Researcher: The target is hypoxanthine phosphoribosyltransferase from Bacteroidota.

Target sequence: MNTKTDREIIQVGDLKFIKYIEATVLEDKVQEIADTIREDYHEKYPMFLVVMNGAFIYAADLIRKLDFPCELNFVRIKSYHGIESTGKIDIYMPPNIELKDRHIILVEDIIDTGNTMAAFLPELQKHNPASVRLSSILVKPDAHKHNIITHYPGFIIPNKFVVGYGLDYNGMGRNLKDLYQLYDSKNGDRH

Starting minibinder: MTEKEIDKFVIKYYKKIKKIVKKKGIKNITEEQVWKFLYFLIRKDPELSQNYSKIAEKIIEKFQ

Predicted structure:
């Protein structure tokens, strides 16, 4: 992780954020993940199933580093507000998507509580895929509430709020090239 | 988890990470590498995951 003495502070909406992981470091990590995935999947014709919206930049960078046949599809997963902890979700995938007997790599931007994956994975298994593994550019183990394994993790980070590289704060910041973490000027710490 | 229990896991996983460092020929392990190696060692145990940062930070201190 970078030291605070080299880190830029920016405003996103009503909050301040400090530079956390630079775009060049993200690029090197994505290449490392791509190399690992190639070793496991170069002969399996995998389908990348990308969870919208936050994972779109990571997924694009990842796919562009692969030199073997693969497919990419998007899924949107919505939970009901006000019925929290019920596990009820709406799943939106392309019509006529063929999941049976496919090797699926789920792509997320961040695994924090794992609530989304805990609810989605059983529904995905009903389609009888050949295999399902999970990649996420960020993982917050301290925030986990479920036994969800990230097979291809990028960075393992503390339980702090981040924006950039597809992650947003109230719709803002997804387009930032670097990752930024929430900044508390009083002592430099944040939730 | 008590601090005594945390310290027990710190010792256990510090030893395991030292073996990985030696096997891979890493001369100066980074904090990022400690975070990643620890994750792969404990990711199947969700109760340990909830103390992840405390364990990782103490392991980092042992390498410094």
């Amino acid at each position: 992780m970078n030291t605070k003495t080299d880190r830029e502070i920016i405003q996103v909406g009503d909050l301040k954020f400090i530079k956390y992981i630079e775009a060049t470091v993200l690029e090197d990590k994505v290449q490392e993940i791509a190399d690992t995935i190639r070793e496991d999947y170069h002969e399996k014709y995998p389908m990348f199933l990308v969870v919208m919206n936050g994972a779109f930049i990571y997924a694009a960078d990842l796919i562009r580093k692969l030199d073997f046949p693969c497919e990419l599809n998007f899924v949107r997963i919505k939970s009901y507000h006000g019925i929290e902890s019920t596990g009820k979700i709406d799943i939106y995938m392309p019509p006529n998507i063929e999941l049976k007997d496919r090797h699926i790599i789920l792509v997320e931007d961040i695994i924090d509580t794992g609530n989304t994956m805990a609810a989605f994975l059983p529904e995905l298994q009903k389609h009888n895929p050949a295999s399902v593994r999970l990649s996420s550019i960020l993982v917050k183990p301290d925030a986990h509430k479920h036994n969800i394994i990230t097979h291809y993790p990028g960075f393992i980070i503390p339980n702090k709020f981040v924006v950039g590289y597809g992650l947003d704060y109230n719709g803002m910041g997804r387009n930032l090239k670097d990752l930024y973490q929430l900044y508390d000027s009083k002592n430099g710490d944040r939730h | 988890m008590t601090e005594k229990e945390i310290d027990k896991f710190v010792i256990k996983y510090y030893k395991k990470i030292k073996k990985i460092v030696k096997k891979k020929g890493i001369k100066n392990i980074t904090e990022e590498q400690v975070w990643k190696f620890l994750y792969f060692l404990i990711r199947k145990d969700p109760e340990l995951s909830q103390n992840y940062s405390k364990i990782a930070e103490k392991i980092i201190e042992k390498f410094q």

Modeller: All structures and outcomes here come from computation, not from experiment.

Researcher: What does S49L, in the binder's third helix, do?

Modeller: It is predicted to destabilize the complex. Ser49 rests against target Pro141 and shares a backbone hydrogen bond with target Asp142. Leucine may be too bulky here, but the variant cannot be placed reliably, so its contacts are unknown.

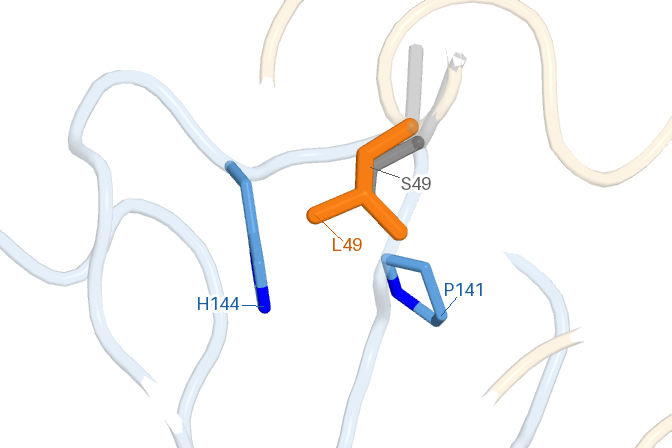
S49L, with the old side chain gray, the new one orange, and target Pro141 and His144 blue. Each close-up shows one of several predicted models, with close polar atoms joined by dashes; the text goes by what most predictions agree on, which may be fewer bonds.

Researcher: And E32L, in the second helix?

Modeller: That variant is predicted to bind more weakly. Binder Glu32 forms a salt bridge with target Lys29. The new geometry is uncertain, but leucine has no charge to pair with lysine.

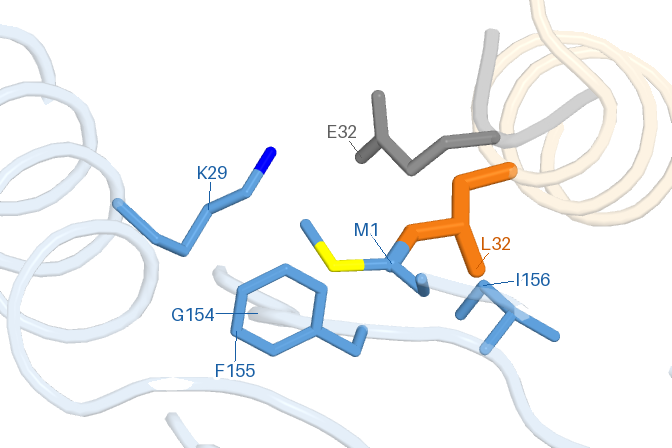
E32L near target Lys29, Gly154, Phe155 and Ile156.

Researcher: How does S53R fare in the third helix?

Modeller: It is far inferior by the score. Ser53 hydrogen-bonds to target Asp142 through both backbone and side chain. Arginine gives no dependable structure; although its charge complements aspartate, it may be too long to replace the hydroxyl.

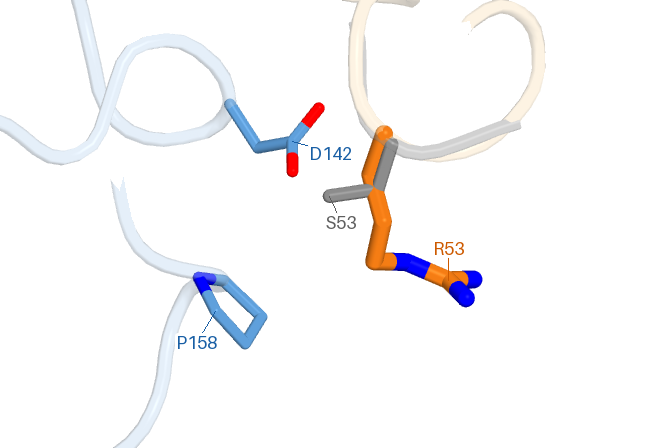
S53R overlaid on the earlier design's pose, with target Asp142 and Pro158.

Researcher: What about E32T?

Modeller: It is expected to be a weaker binder, and its placement is unclear. Threonine is polar but, like leucine, neutral, suggesting that the negative charge facing target Lys29 is what matters.

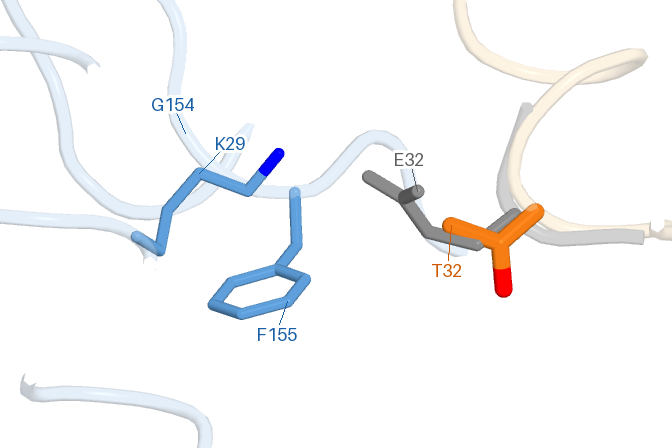
E32T beside target Lys29, Gly154 and Phe155.

Researcher: What happens with Y39W in the second helix?

Modeller: It is predicted to destabilize the complex. Tyr39 nestles among target Val139, Pro141, Pro153 and Ile156 and hydrogen-bonds to the backbone of target Thr150. Tryptophan's contacts are unresolved, but a larger ring without the hydroxyl probably cannot do both jobs.

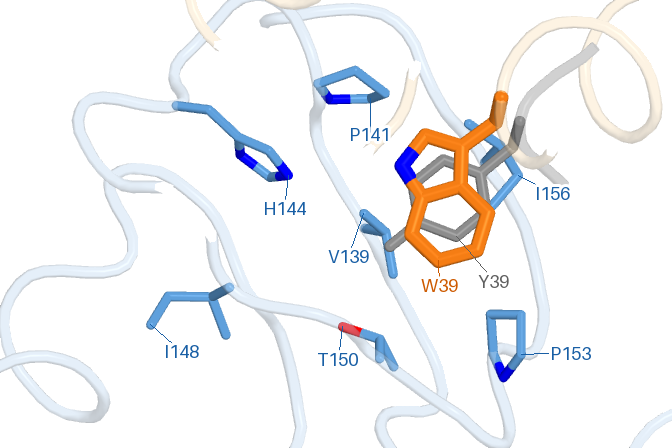
Y39W among target Val139, Pro141, Thr150, Pro153 and Ile156.

Researcher: And Y52F, in the third helix?

Modeller: This variant is predicted to bind much more tightly and replaces the starting design as the parent for further mutations. Like tyrosine, Phe52 touches target Pro141 and Ile156, with a backbone hydrogen bond to target Asp142. Binder Ser49 meanwhile loses its packing and backbone bond, so the contacts do not explain the gain. Possibly these nonpolar neighbours suit a ring with no hydroxyl to strip of water.

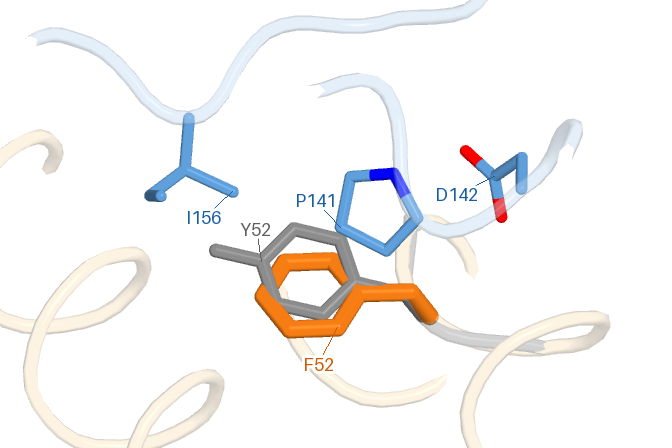
Y52F with target Pro141, Asp142 and Ile156.

Researcher: What does S49L do in this parent?

Modeller: It is expected to be a much weaker binder. Ser49 now only grazes target Pro141, Asp142 and His144, yet leucine again leaves the binder without a trustworthy placement. A lightly engaged position may still lack room for a larger residue.

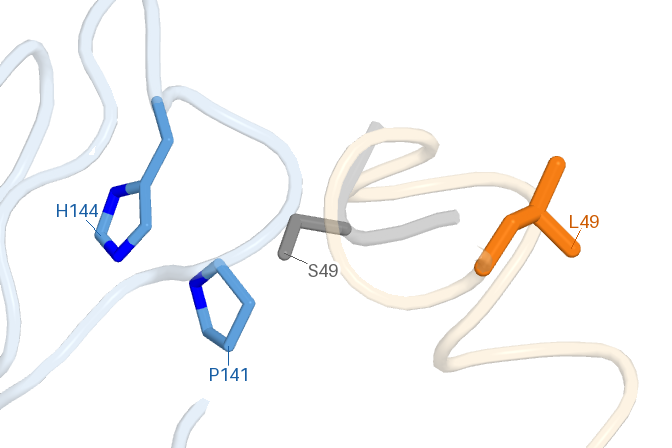
S49L superimposed on the earlier design's pose, with target Pro141 and His144.

Researcher: How about W35R, in the second helix?

Modeller: It is comparable by the score, and the parent stays. Trp35 lies across target Ile156, Ile157 and Pro158, whereas arginine reaches only Ile156. Binder Ser49 regains its backbone bond to target Asp142, which might offset the lost packing.

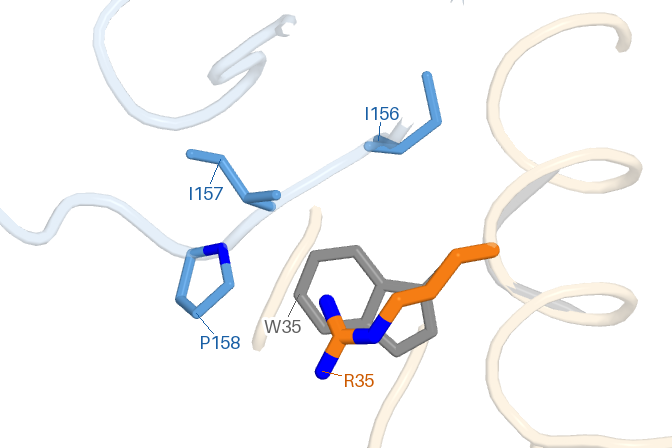
W35R against target Ile156, Ile157 and Pro158.

Researcher: What comes of R43H, in the loop after that helix?

Modeller: It is predicted to destabilize the complex greatly. Arg43 leans on target Ile149 and hydrogen-bonds to the backbone of target Thr150. Histidine may be too short to do both, though no reliable structure shows this.

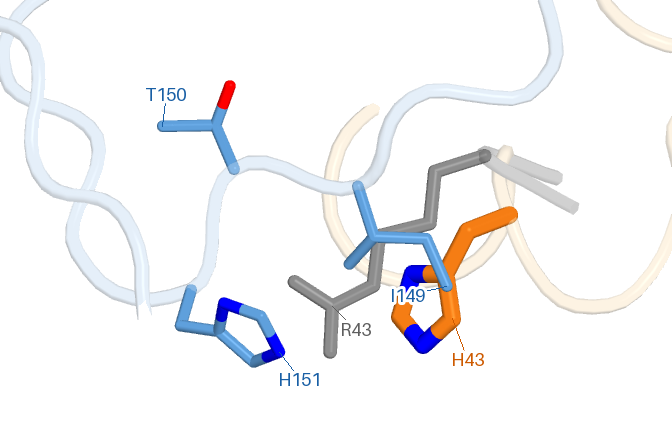
R43H laid onto the earlier design's pose, with target Ile149, Thr150 and His151.

Researcher: And Q50I, in the third helix?

Modeller: That variant is predicted to bind much more weakly. Gln50 hydrogen-bonds to the backbone of target His144. The new arrangement is uncertain, but isoleucine's side chain cannot make that bond, a plausible cause.

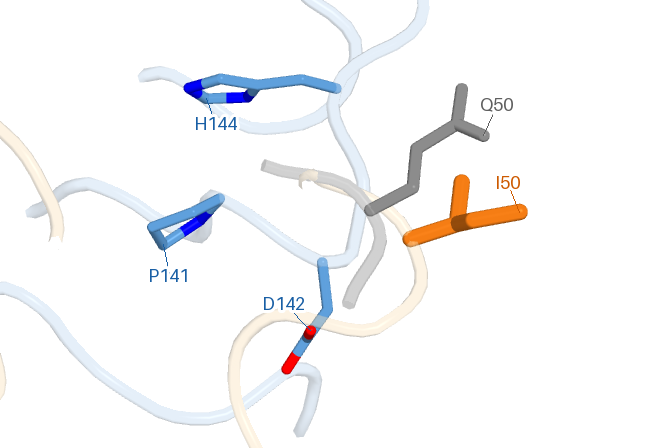
Q50I near target Pro141, Asp142 and His144.

Researcher: What does the R43F trial show?

Modeller: It is far inferior by the score, with no convincing placement. Phenylalanine could in principle cover target Ile149, but its ring cannot hydrogen-bond to Thr150. Together with histidine, it suggests that this position needs both reach and a hydrogen-bond donor.

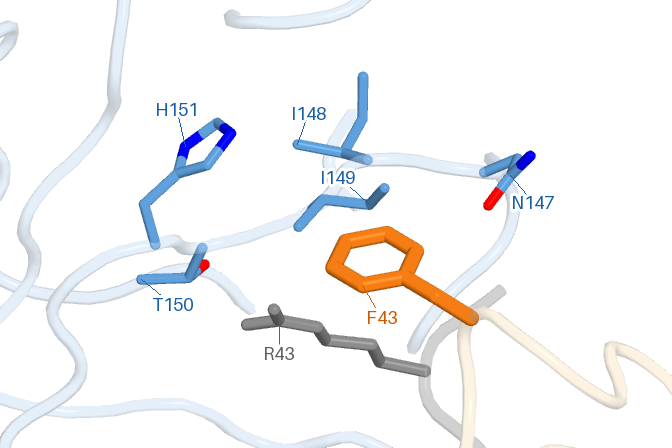
R43F overlaid on the earlier design's pose, with target Asn147 through His151.

Researcher: What about K36L, in the second helix?

Modeller: It is predicted to stabilize the complex greatly, and joins Y52F in the parent. Lys36 forms a salt bridge with the target's own Glu32; leucine trades this for contact with target Ile156. Extending the nonpolar cover around that isoleucine seems worth more than the charge pair, perhaps because burying lysine is costly.

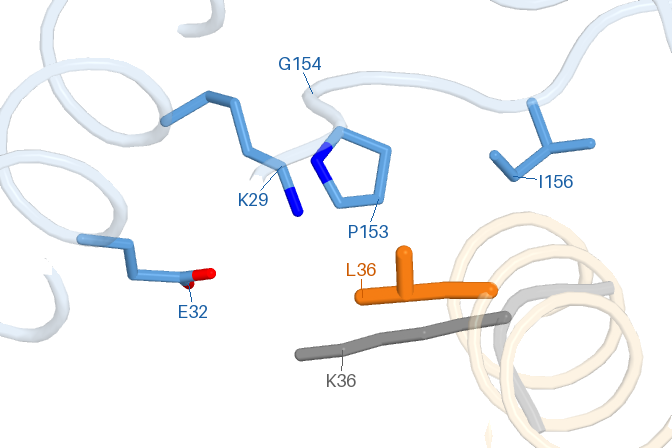
K36L with target Lys29, Glu32, Pro153 and Ile156.

Researcher: How does W35R behave with Leu36 present?

Modeller: Predicted binding is again about the same, so it is not kept. Arginine retains target Ile156 and gives up Ile157 and Pro158, this time with no gain elsewhere. Compensation by binder Ser49 therefore cannot be the whole explanation; arginine's long hydrocarbon stem may substitute adequately for the ring.

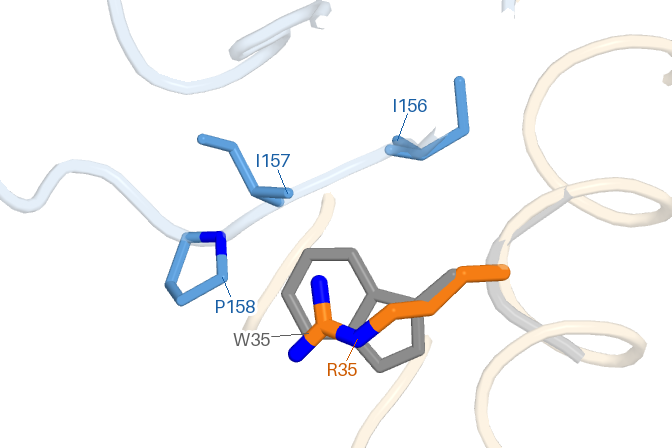
W35R beside target Ile156, Ile157 and Pro158.

Researcher: And P46L, early in the third helix?

Modeller: It is expected to be a stronger binder and becomes the parent. Pro46 touches target Asn147, while leucine lies along target His144, Lys145 and His146. Binder Lys44 also gains a backbone hydrogen bond to Asn147. Both the wider coverage of this target loop and the new bond may contribute.

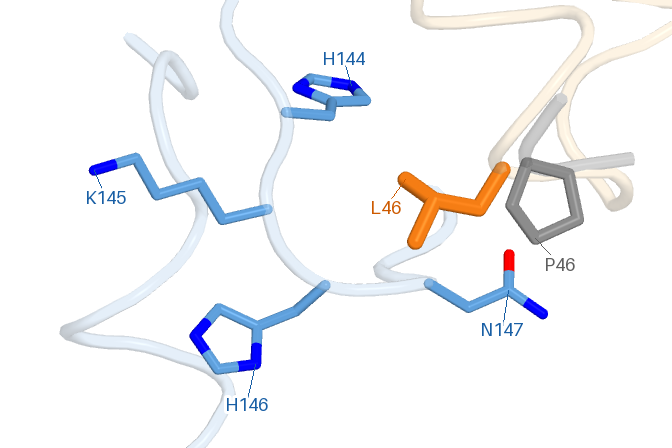
P46L along target His144, Lys145, His146 and Asn147.

Researcher: What does S53R do in this background?

Modeller: The variant is predicted to bind much more weakly. Arginine keeps the backbone bond to target Asp142 but loses serine's side-chain bond. It gains contact with target Pro158, and binder Tyr39 gains a hydrogen bond to target Thr150, but these apparently cannot replace the short hydroxyl link.

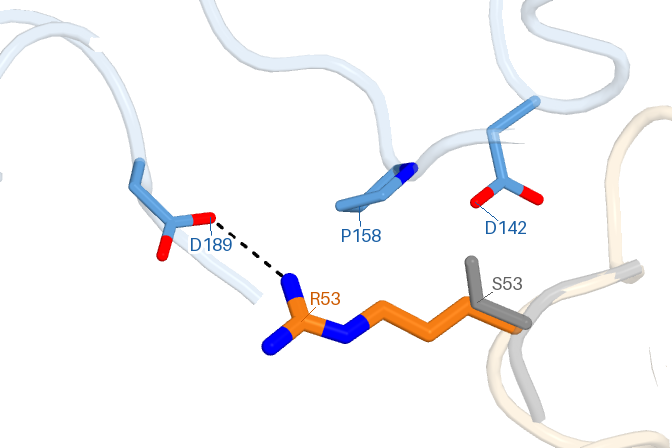
S53R with target Asp142, Pro158 and Asp189.

Researcher: How does W35V compare?

Modeller: It is inferior by the score. Valine keeps target Ile156 but misses Ile157 and Pro158, and binder Glu32 loses contact with target Phe155. Arginine misses the same pair without penalty, so the cause may instead be the Phe155 loss or valine's short, branched shape, which also suits helices poorly.

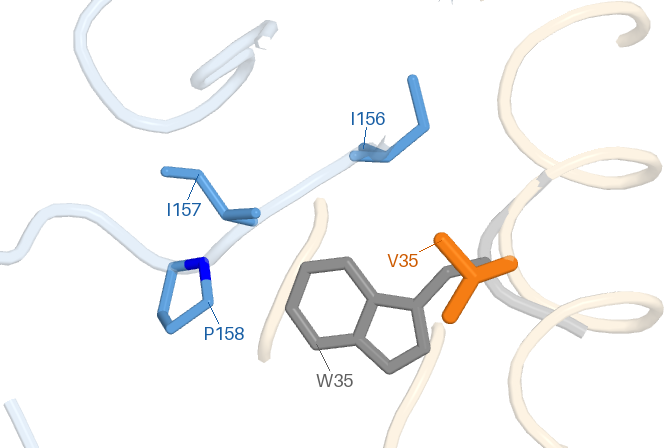
W35V facing target Ile156, Ile157 and Pro158.

Researcher: And K44G, in the binder's loop?

Modeller: Predicted stability is essentially unchanged, and the parent stays. Lys44 contacts target Ile149 and bonds through its backbone to target Asn147, while glycine scarcely reaches either. These contacts appear dispensable, which hints that P46L owes its gain more to leucine's own packing.

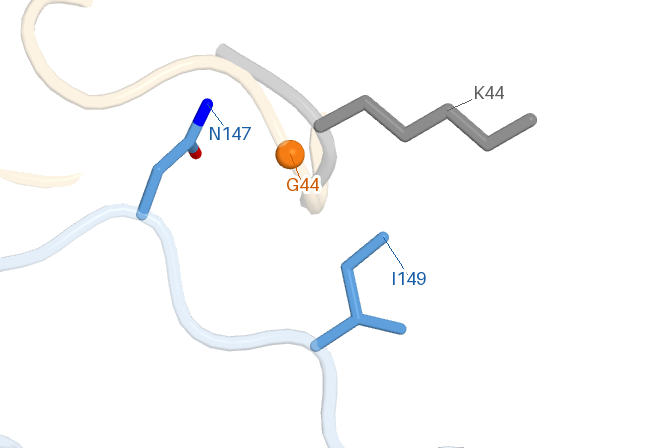
K44G near target Asn147 and Ile149.

Researcher: Which design is best overall?

Modeller: The one carrying Y52F, K36L and P46L. It is predicted to bind much more tightly than the start, with a confidently modelled interface.

Final sequence: MTEKEIDKFVIKYYKKIKKIVKKKGIKNITEEQVWLFLYFLIRKDLELSQNFSKIAEKIIEKFQ

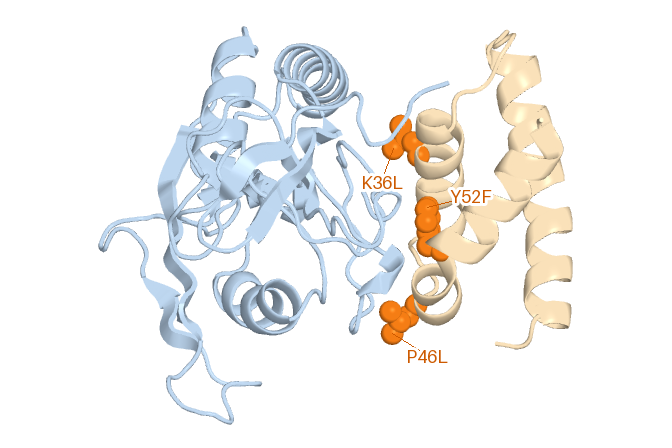
The final complex, with the target pale blue, the binder pale orange, and side chains changed from the start as orange spheres.

Researcher: What does this target want from a binder?

Modeller: The predictions favor nonpolar cover over target Pro141, Pro153 and Ile156, supplied by binder Leu36, Tyr39, Phe40 and Phe52, with Leu46 against the target's His144 loop. Around that they favor well-fitted polar groups: binder Tyr39 and Arg43 for the backbone of target Thr150, Gln50 for the backbone of target His144, Ser53 for target Asp142, and acidic Glu32 for target Lys29.

In the binder, position 35 accepts tryptophan or arginine, and position 44 tolerates glycine. The predictions argue against valine at 35, leucine at 49, arginine at 53 and tryptophan at 39, and against giving up the charge at 32 or the long hydrogen-bonding side chains at 43 and 50.